Computed effects of substitutions in an 82-residue minibinder against a Limnospira reverse transcriptase

The target was a reverse transcriptase from Limnospira; the sequence modelled may be a single domain of it.

Target sequence: MKGCKAHTEVIKGVIKQHKTAPQSALISKLNPSIKGWSNYYSGVVSSETFNKLDNIVWLMLRAWTVSRCRKVNYEKLGNYFQQGTVKLSNGKERHESWLFKTKDGFQLWKHN

Starting binder sequence: HMSLSFDINNGSYAARKYIKSGDLSMATLALNFLAFIAKNIKSKKDRKLLKKELKKVLKVSKKKGKKTKKITKKLKKIIKAV

Here is the predicted structure of the unmutated complex.
């Protein structure tokens, strides 16, 4: 899928431009891109492809978190990442091994 | 849960993927993450896993040769610190 690489480069650029920004500012910039891309490609992109994109985003966000605080530990990673349950469109719930969200609940959209 | 083993396995996979594809900026990002993990490991089990996974990454980087020379050098330093 040619659009996946271009989309990944957009996300990478946004993260690079927000190196010292608050988490909420980064989420605010990323969500429209992820929502728009996911909605546009929902009819042609498999769940597996969306999961691969989310794994790429996970790495970029983990590195973002680590690089902004040289002395960050695993407790501090918990300030940016949480596990949790999300509601699917069919009303069922799914456990997510990672969610990128602020303490007050402002959450990054996942492709899948 | 987001365990240390999850981070080690996924960081190693990502590093190998990006080295193979020639995306050296993403490969470096993955290595920086693994180096952070190396500084924060406390258990012998997790240290052993990280060392094993880093050696897999090193093998892939060495196979790419001259193009990944800086990556290989960085990997050797990280492995030595584990």
């Amino acid at each position: 899928m040619k659009g996946c690489k271009a989309h990944t480069e957009v996300i990478k650029g946004v993260i690079k431009q927000h190196k010292t920004a608050p988490q909420s500012a980064l989420i605010s910039k990323l969500n429209p891109s992820i929502k728009g891309w996911s909605n546009y490609y929902s009819g042609v992109v498999s769940s597996e492809t969306f999961n691969k994109l989310d794994n790429i985003v996970w790495l970029m966000l983990r590195a973002w978190t680590v690089s902004r605080c040289r002395k960050v530990n695993y407790e501090k990673l918990g300030n940016y990442f949480q596990q949790g349950t999300v509601k699917l469109s069919n009303g069922k719930e799914r456990h997510e091994s990672w969610l990128f969200k602020t303490k007050d609940g402002f959450q990054l959209w996942k492709h899948n | 849960h987001m365990s240390l083993s999850f981070d080690i396995n996924n960081g190693s996979y990502a590093a190998r993927k990006y080295i193979k594809s020639g995306d050296l900026s993403m490969a470096t990002l993955a290595l920086n993450f693994l180096a952070f993990i190396a500084k924060n490991i406390k258990s012998k089990k997790d240290r052993k896993l990280l060392k094993k996974e880093l050696k897999k990454v090193l093998k892939v980087s060495k196979k790419k040769g001259k193009k990944t020379k800086k990556i290989t050098k960085k990997l050797k330093k990280i492995i030595k610190a584990v």

No binding measurements underlie this note: the structures and the effects of every substitution are computed predictions.

The first mutant combined His1→Thr, in the N-terminal loop, with Met26→Tyr, in binder helix 2. The pair was predicted to impair binding, so the starting design remained the current lead. In that lead, the backbone of His1 hydrogen-bonded to target Gln83, and Met26 lay against target Lys12 and Met60. Neither new residue was placed with confidence. Tyrosine is bulkier and more rigid than methionine and may have fitted less well beside Met60, but the two substitutions were not separated.

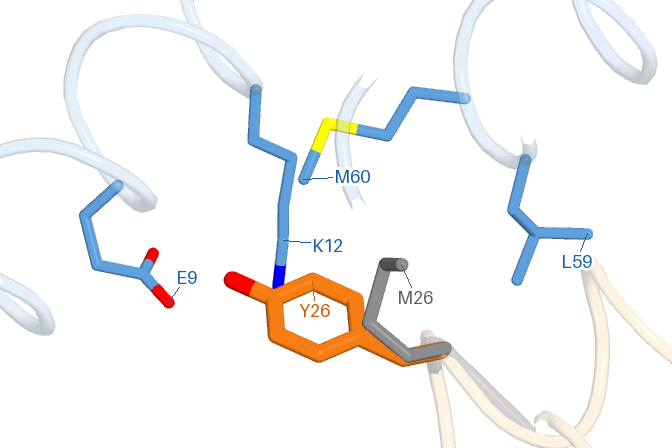
Close-up of Met26→Tyr, with the variant laid onto the earlier design's pose; the old side chain is gray, the new one orange, and target residues including Lys12, Leu59 and Met60 are blue. These views use one predicted model apiece and draw its polar contacts as dashes; only those that persist from model to model count as bonds in the text.

The next mutant carried Leu29→Ala, in binder helix 2. Regarding the target, it was predicted to be a worse binder than the current lead, and leucine was retained. Leu29 had been in contact with target Met60 and Ala63; alanine kept only a slight touch on Ala63. Binder Ala14 gained a contact with target Leu59, apparently without making up the difference. The likely reason is size: alanine buries much less apolar surface than leucine.

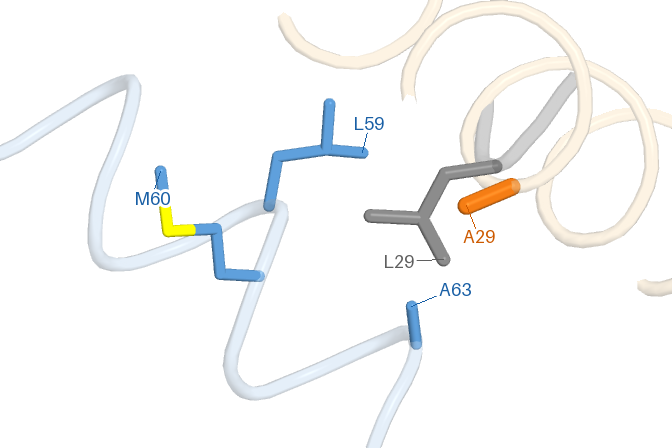
Close-up of Leu29→Ala, with target residues Leu59, Met60 and Ala63.

The same position was then changed by Leu29→His. This variant was predicted to lose affinity for the target, and the current lead was again unchanged. The leucine contacts with target Met60 and Ala63 were replaced by a histidine whose position the model left uncertain. Histidine is more polar than leucine, which probably suits these apolar neighbors poorly.

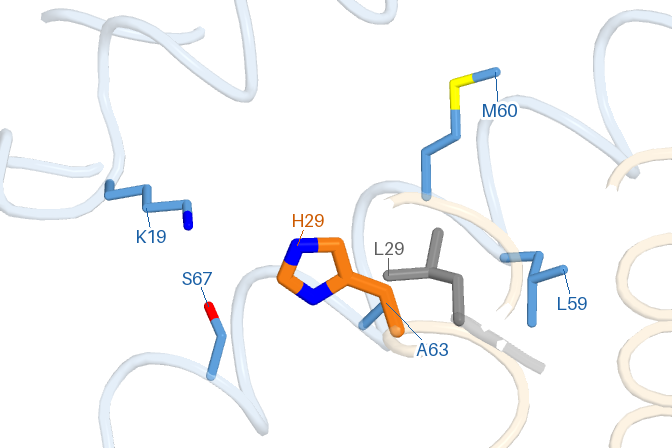
Close-up of Leu29→His, with target residues including Leu59, Met60 and Ala63.

A double mutant followed, with Lys17→Tyr in binder helix 1 and Ile37→Phe in helix 2. Together the substitutions were predicted to impair binding, and neither was carried forward. Lys17 had made only marginal contact with target Ile56, and Ile37 had no steady contact with the target. Both aromatic replacements were poorly defined in the model. The contacts therefore do not explain the predicted loss, nor do they show which substitution caused it.

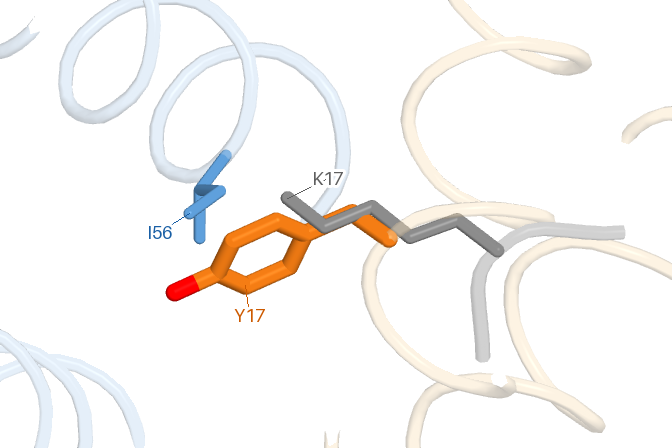
Close-up of Lys17→Tyr, with target residue Ile56.

Leu4→Phe, at the start of binder helix 1, was next paired with Phe36→Asn, in helix 2. Regarding the target, this mutant was predicted to be a far worse binder than the current lead, which was kept. Leu4 had rested on target Tyr74, while Phe36 had touched target Val66, Val72, Asn73 and Leu77. Neither replacement had a reliable position. Asparagine is smaller and more polar than phenylalanine, a plausible handicap in a largely apolar site, although Leu4→Phe may have contributed.

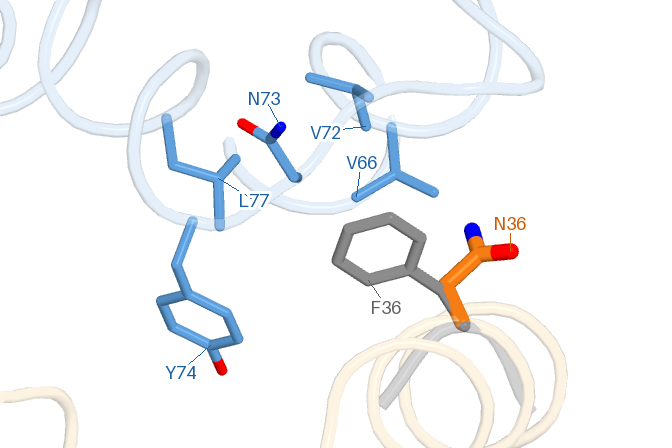
Close-up of Phe36→Asn, with the variant laid onto the earlier design's pose and target residues Val66, Val72, Asn73, Tyr74 and Leu77.

Phe36→Met was then tested alone. The variant was predicted to keep roughly the affinity of the current lead; it was not carried forward. Methionine retained contact with target Val66 but not with Val72, Asn73 or Leu77. Nearby, binder Phe33 gained target Leu59 and Asn40 gained target Val72, while Ala30 lost Leu59. Methionine is still a sizable apolar side chain, which, with the neighboring gains, may be why little changed overall.

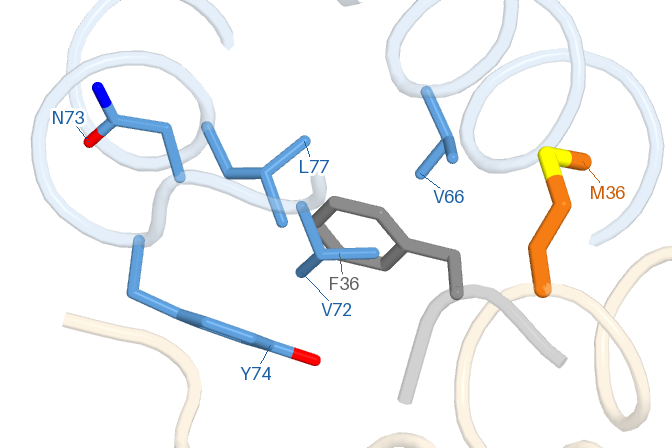
Close-up of Phe36→Met, with target residues Val66, Val72, Asn73, Tyr74 and Leu77.

Asp7→Glu, in binder helix 1, was combined with Phe36→His, in helix 2. The pair was predicted to impair binding severely, and the current lead stood. Asp7 had formed a salt bridge with target Arg62 and a hydrogen bond to target Tyr74; Phe36 had its apolar contacts as before. The model settled on no clear position for either new side chain. Glutamate keeps the negative charge but is longer, and histidine is more polar than phenylalanine. Either change could have been harmful, and the pair does not distinguish them.

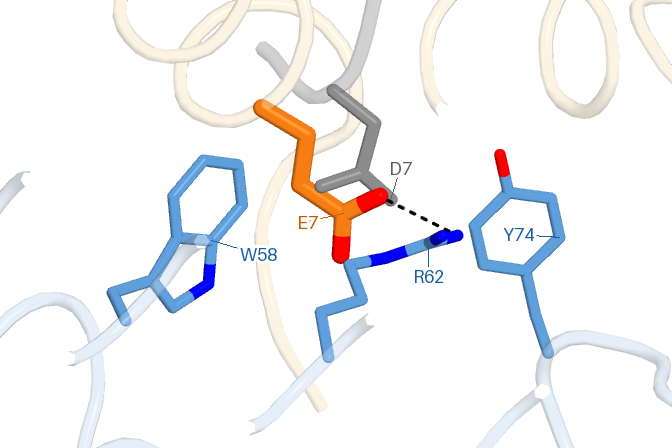
Close-up of Asp7→Glu, with target residues Trp58, Arg62 and Tyr74.

Asp7→Tyr tested that helix 1 position by itself. Regarding the target, the variant was predicted to be a far worse binder than the current lead, and aspartate was kept. The salt bridge to target Arg62 and the hydrogen bond to target Tyr74 were no longer supported, and the tyrosine was not confidently placed. Tyrosine is neutral at ordinary pH, so it cannot replace the charge pairing with Arg62, a probable reason for the large predicted loss.

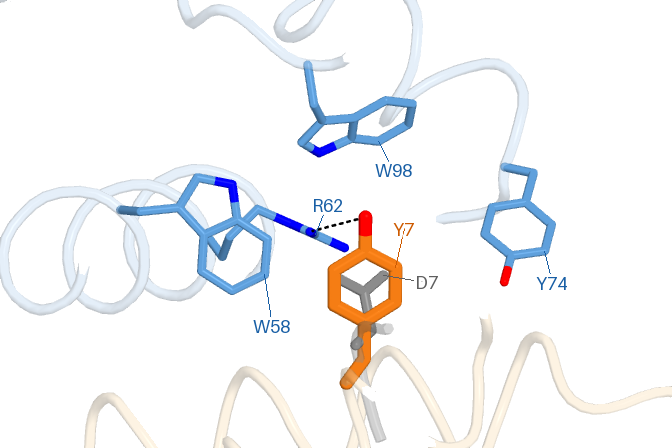
Close-up of Asp7→Tyr, with target residues Trp58, Arg62, Tyr74 and Trp98.

Two further helix 1 substitutions, Asn10→Arg and Tyr18→His, were made together. This mutant was predicted to gain affinity for the target and became the current lead, with both substitutions carried forward. Asn10 had touched target Trp58; Arg10 kept that contact and added a hydrogen bond to target Asn55. Tyr18 had rested on target Leu59, whereas His18 made only light contact with Ile56 and Leu59. Arginine's greater length and hydrogen-bonding capacity may have helped, but the separate effect of Tyr18→His is unknown.

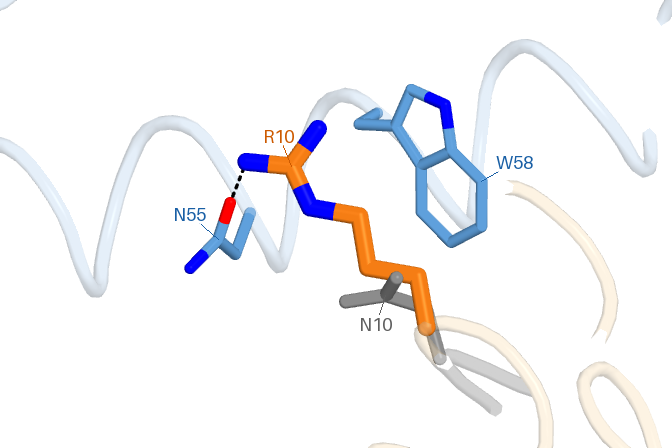
Close-up of Asn10→Arg, with target residues Asn55 and Trp58.

On this new lead, Ala30→Pro was introduced in binder helix 2. It was predicted to impair binding severely, and alanine was retained. Ala30 had sat against target Leu59; the proline had no dependable position. Proline lacks the backbone NH used in helical hydrogen bonding, so it may have disturbed the helix as well as the local contact.

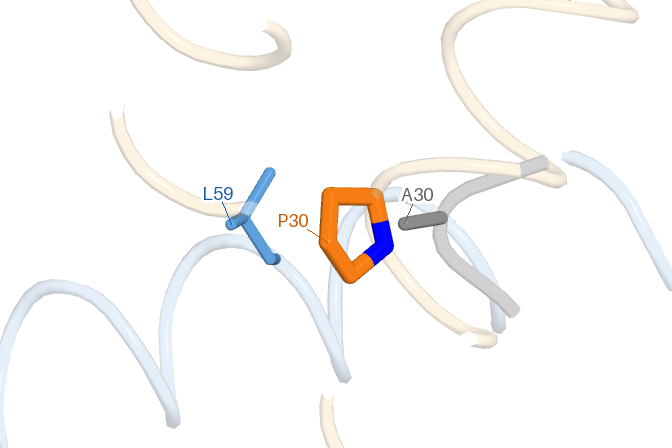
Close-up of Ala30→Pro, with target residue Leu59.

Met2→Glu, in the N-terminal loop, was paired with Leu29→Phe, in helix 2. Regarding the target, the mutant was predicted to be a far worse binder than the current lead, which did not change. Met2 had contacted target Gly78, Phe81 and Trp98, and Leu29 had contacted target Ala63. Both replacements were uncertain in the model. Glutamate would bring a charge to a largely apolar site, and phenylalanine is bulkier than leucine, but their contributions cannot be divided.

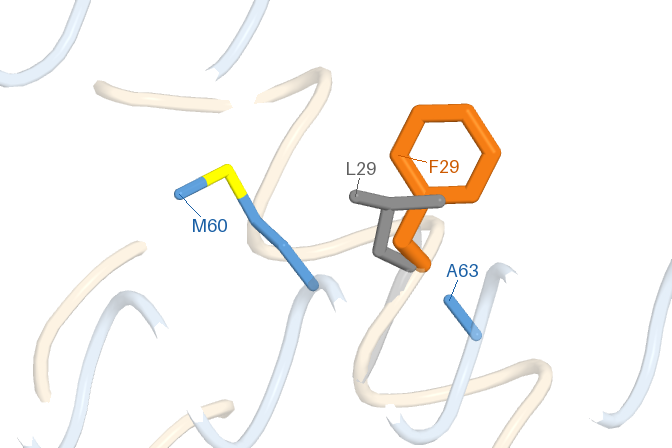
Close-up of Leu29→Phe, with the variant laid onto the earlier design's pose and target residues Met60 and Ala63.

Lys39→Arg was a single substitution in binder helix 2. The variant was predicted to gain affinity for the target, and Arg39 was carried forward in the new current lead. Neither lysine nor arginine had a steady contact with the target. Both are positively charged, and the modelled interface offers no explanation for the predicted gain.

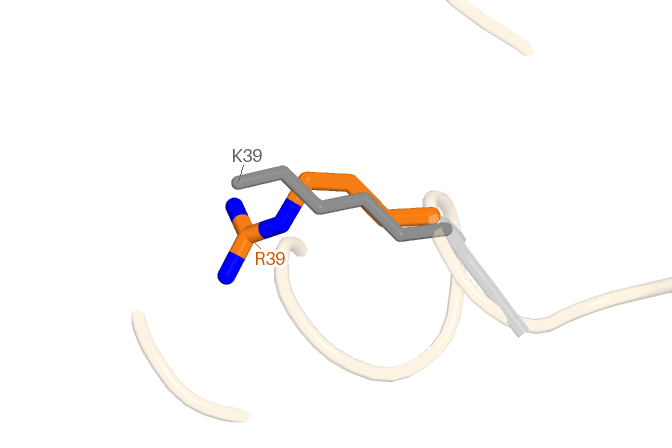
Close-up of Lys39→Arg, with no target residue close enough to be drawn.

Ser3→Ile, in the N-terminal loop, was next combined with Ala30→Trp, in helix 2. The pair was predicted to impair binding severely, and both original residues were kept. The backbone of Ser3 had hydrogen-bonded to target Tyr74, and Ala30 had lain against target Leu59. Neither new residue was confidently positioned. Tryptophan is far larger than alanine and may have crowded the site, though the part played by Ser3→Ile remains open.

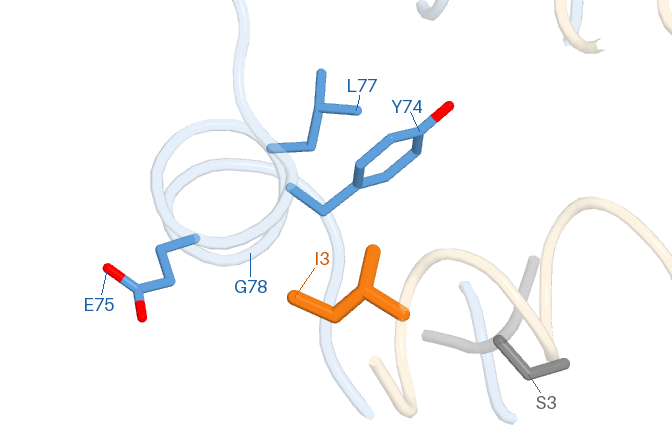
Close-up of Ser3→Ile, with target residues Tyr74, Glu75, Leu77 and Gly78.

Ser3→Asn and Leu4→Ile altered adjacent residues where the N-terminal loop meets helix 1. Regarding the target, this mutant was predicted to be a better binder than the current lead, and it replaced that lead with both substitutions retained. The backbones of residues 3 and 4 still hydrogen-bonded to target Tyr74, and Ile4 preserved the apolar contact there. Elsewhere, the bond from His1 to target Gln83 and the contact of Phe6 with target Trp58 were lost. The contacts thus do not account for the predicted gain.

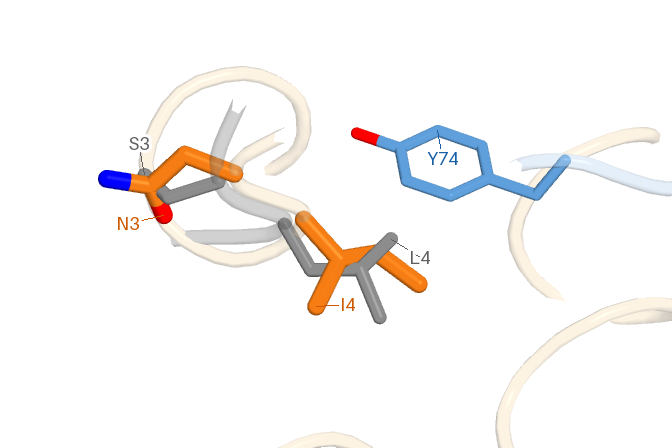
Close-up of Leu4→Ile and Ser3→Asn, with target residue Tyr74.

Leu29→Met and Ala30→Val changed neighboring residues in binder helix 2. The double mutant was predicted to lose much of its affinity for the target, and neither substitution was kept. Met29 held target Ala63 but lost Leu59; Val30 lost Leu59 and only grazed Ala63. The backbone hydrogen bonds of Asn3 and Ile4 to target Tyr74 also disappeared, despite new contacts from binder Met2, Phe6 and Phe33. Valine's added bulk may have been unwelcome at position 30, but the pair leaves the cause unresolved.

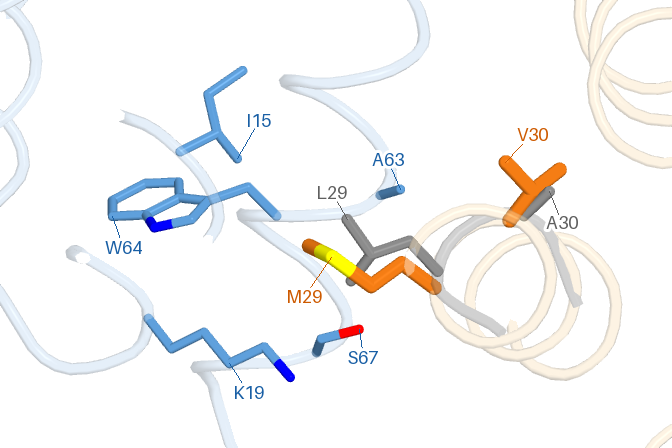
Close-up of Leu29→Met and Ala30→Val, with the old binder laid onto the new pose and target residues including Lys19, Ala63 and Trp64.

Lys17→Tyr was then examined alone on the current lead. It was predicted to improve binding, and Tyr17 was carried forward. Lys17 had only brushed target Lys52, whereas Tyr17 made a fuller contact with it. The larger aromatic side chain offers more surface and avoids placing two positive charges close together, which may explain the predicted gain. The earlier loss with Ile37→Phe occurred in a different background, so it does not prove that Ile37→Phe was at fault.

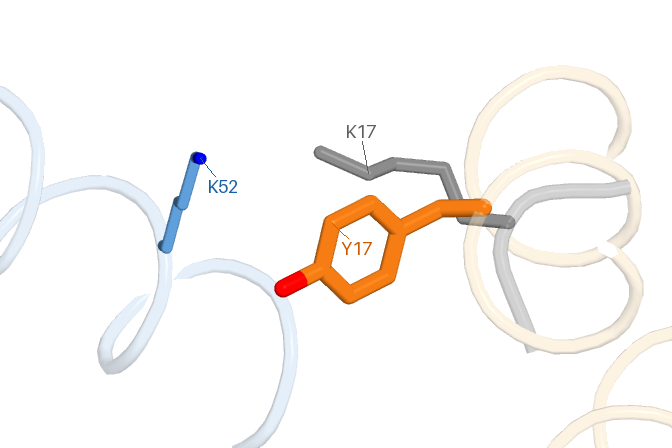
Close-up of Lys17→Tyr, with target residue Lys52.

Met2→Phe, in the N-terminal loop, was combined with Asp7→Ser, in helix 1. Regarding the target, the mutant was predicted to be a far worse binder than the current lead, which was retained. Met2 had contacted target Tyr74, Leu77 and Gly78, while Asp7 had kept its salt bridge to Arg62 and hydrogen bond to Tyr74. Neither replacement was well defined. Serine has no charge with which to pair with Arg62, a likely contributor, although Met2→Phe may also have mattered.

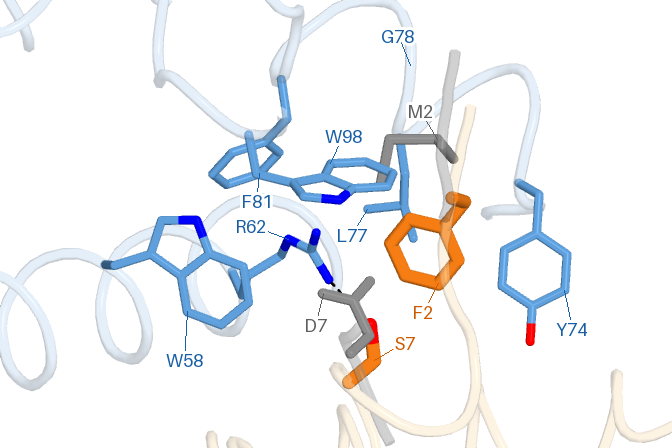
Close-up of Met2→Phe and Asp7→Ser, with target residues including Arg62, Tyr74, Leu77 and Trp98.

The best design overall was therefore the lead containing Ser3→Asn, Leu4→Ile, Asn10→Arg, Lys17→Tyr, Tyr18→His and Lys39→Arg. It was predicted to bind far better than the starting design, with a confidently modelled interface.

Best binder sequence: HMNISFDINRGSYAARYHIKSGDLSMATLALNFLAFIARNIKSKKDRKLLKKELKKVLKVSKKKGKKTKKITKKLKKIIKAV

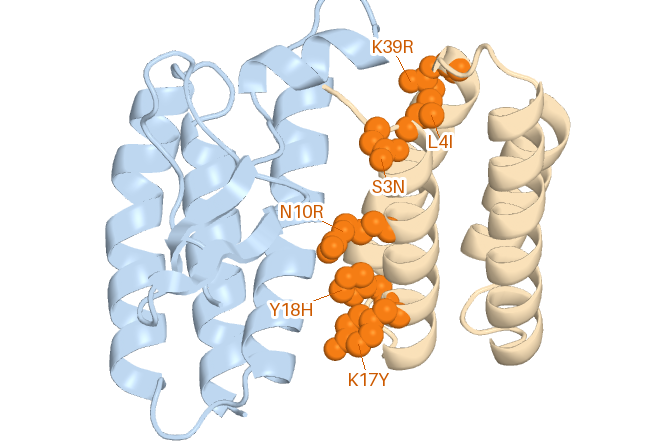
The whole final complex, with the target pale blue, the binder pale orange, and the side chains that differ from the start shown as orange spheres.

Taken together, the predictions favor a binder that pairs charge with target Arg62 and covers the apolar surface around it. Position 7 calls for aspartate: tyrosine alone was far worse, and glutamate and serine appeared only in failing pairs. In helix 2, position 29 favors leucine over alanine or histidine, while phenylalanine and methionine were tested only in combination. Position 30, against target Leu59, favors small alanine; proline should be avoided, and the larger valine and tryptophan are doubtful. Position 36 needs a sizable apolar side chain near target Val66: phenylalanine and methionine were about equal, whereas asparagine and histidine occurred in poor pairs. Methionine is the safer choice at positions 2 and 26, though its replacements there were never isolated. In helix 1, arginine at position 10 can engage target Asn55 and Trp58, and tyrosine at 17 can cover Lys52. At the N-terminus, backbone hydrogen bonds to target Tyr74 are worth preserving, with an apolar residue at position 4. The predicted benefit of Arg39 remains unexplained by contacts, and that of His18 was not separated from Arg10.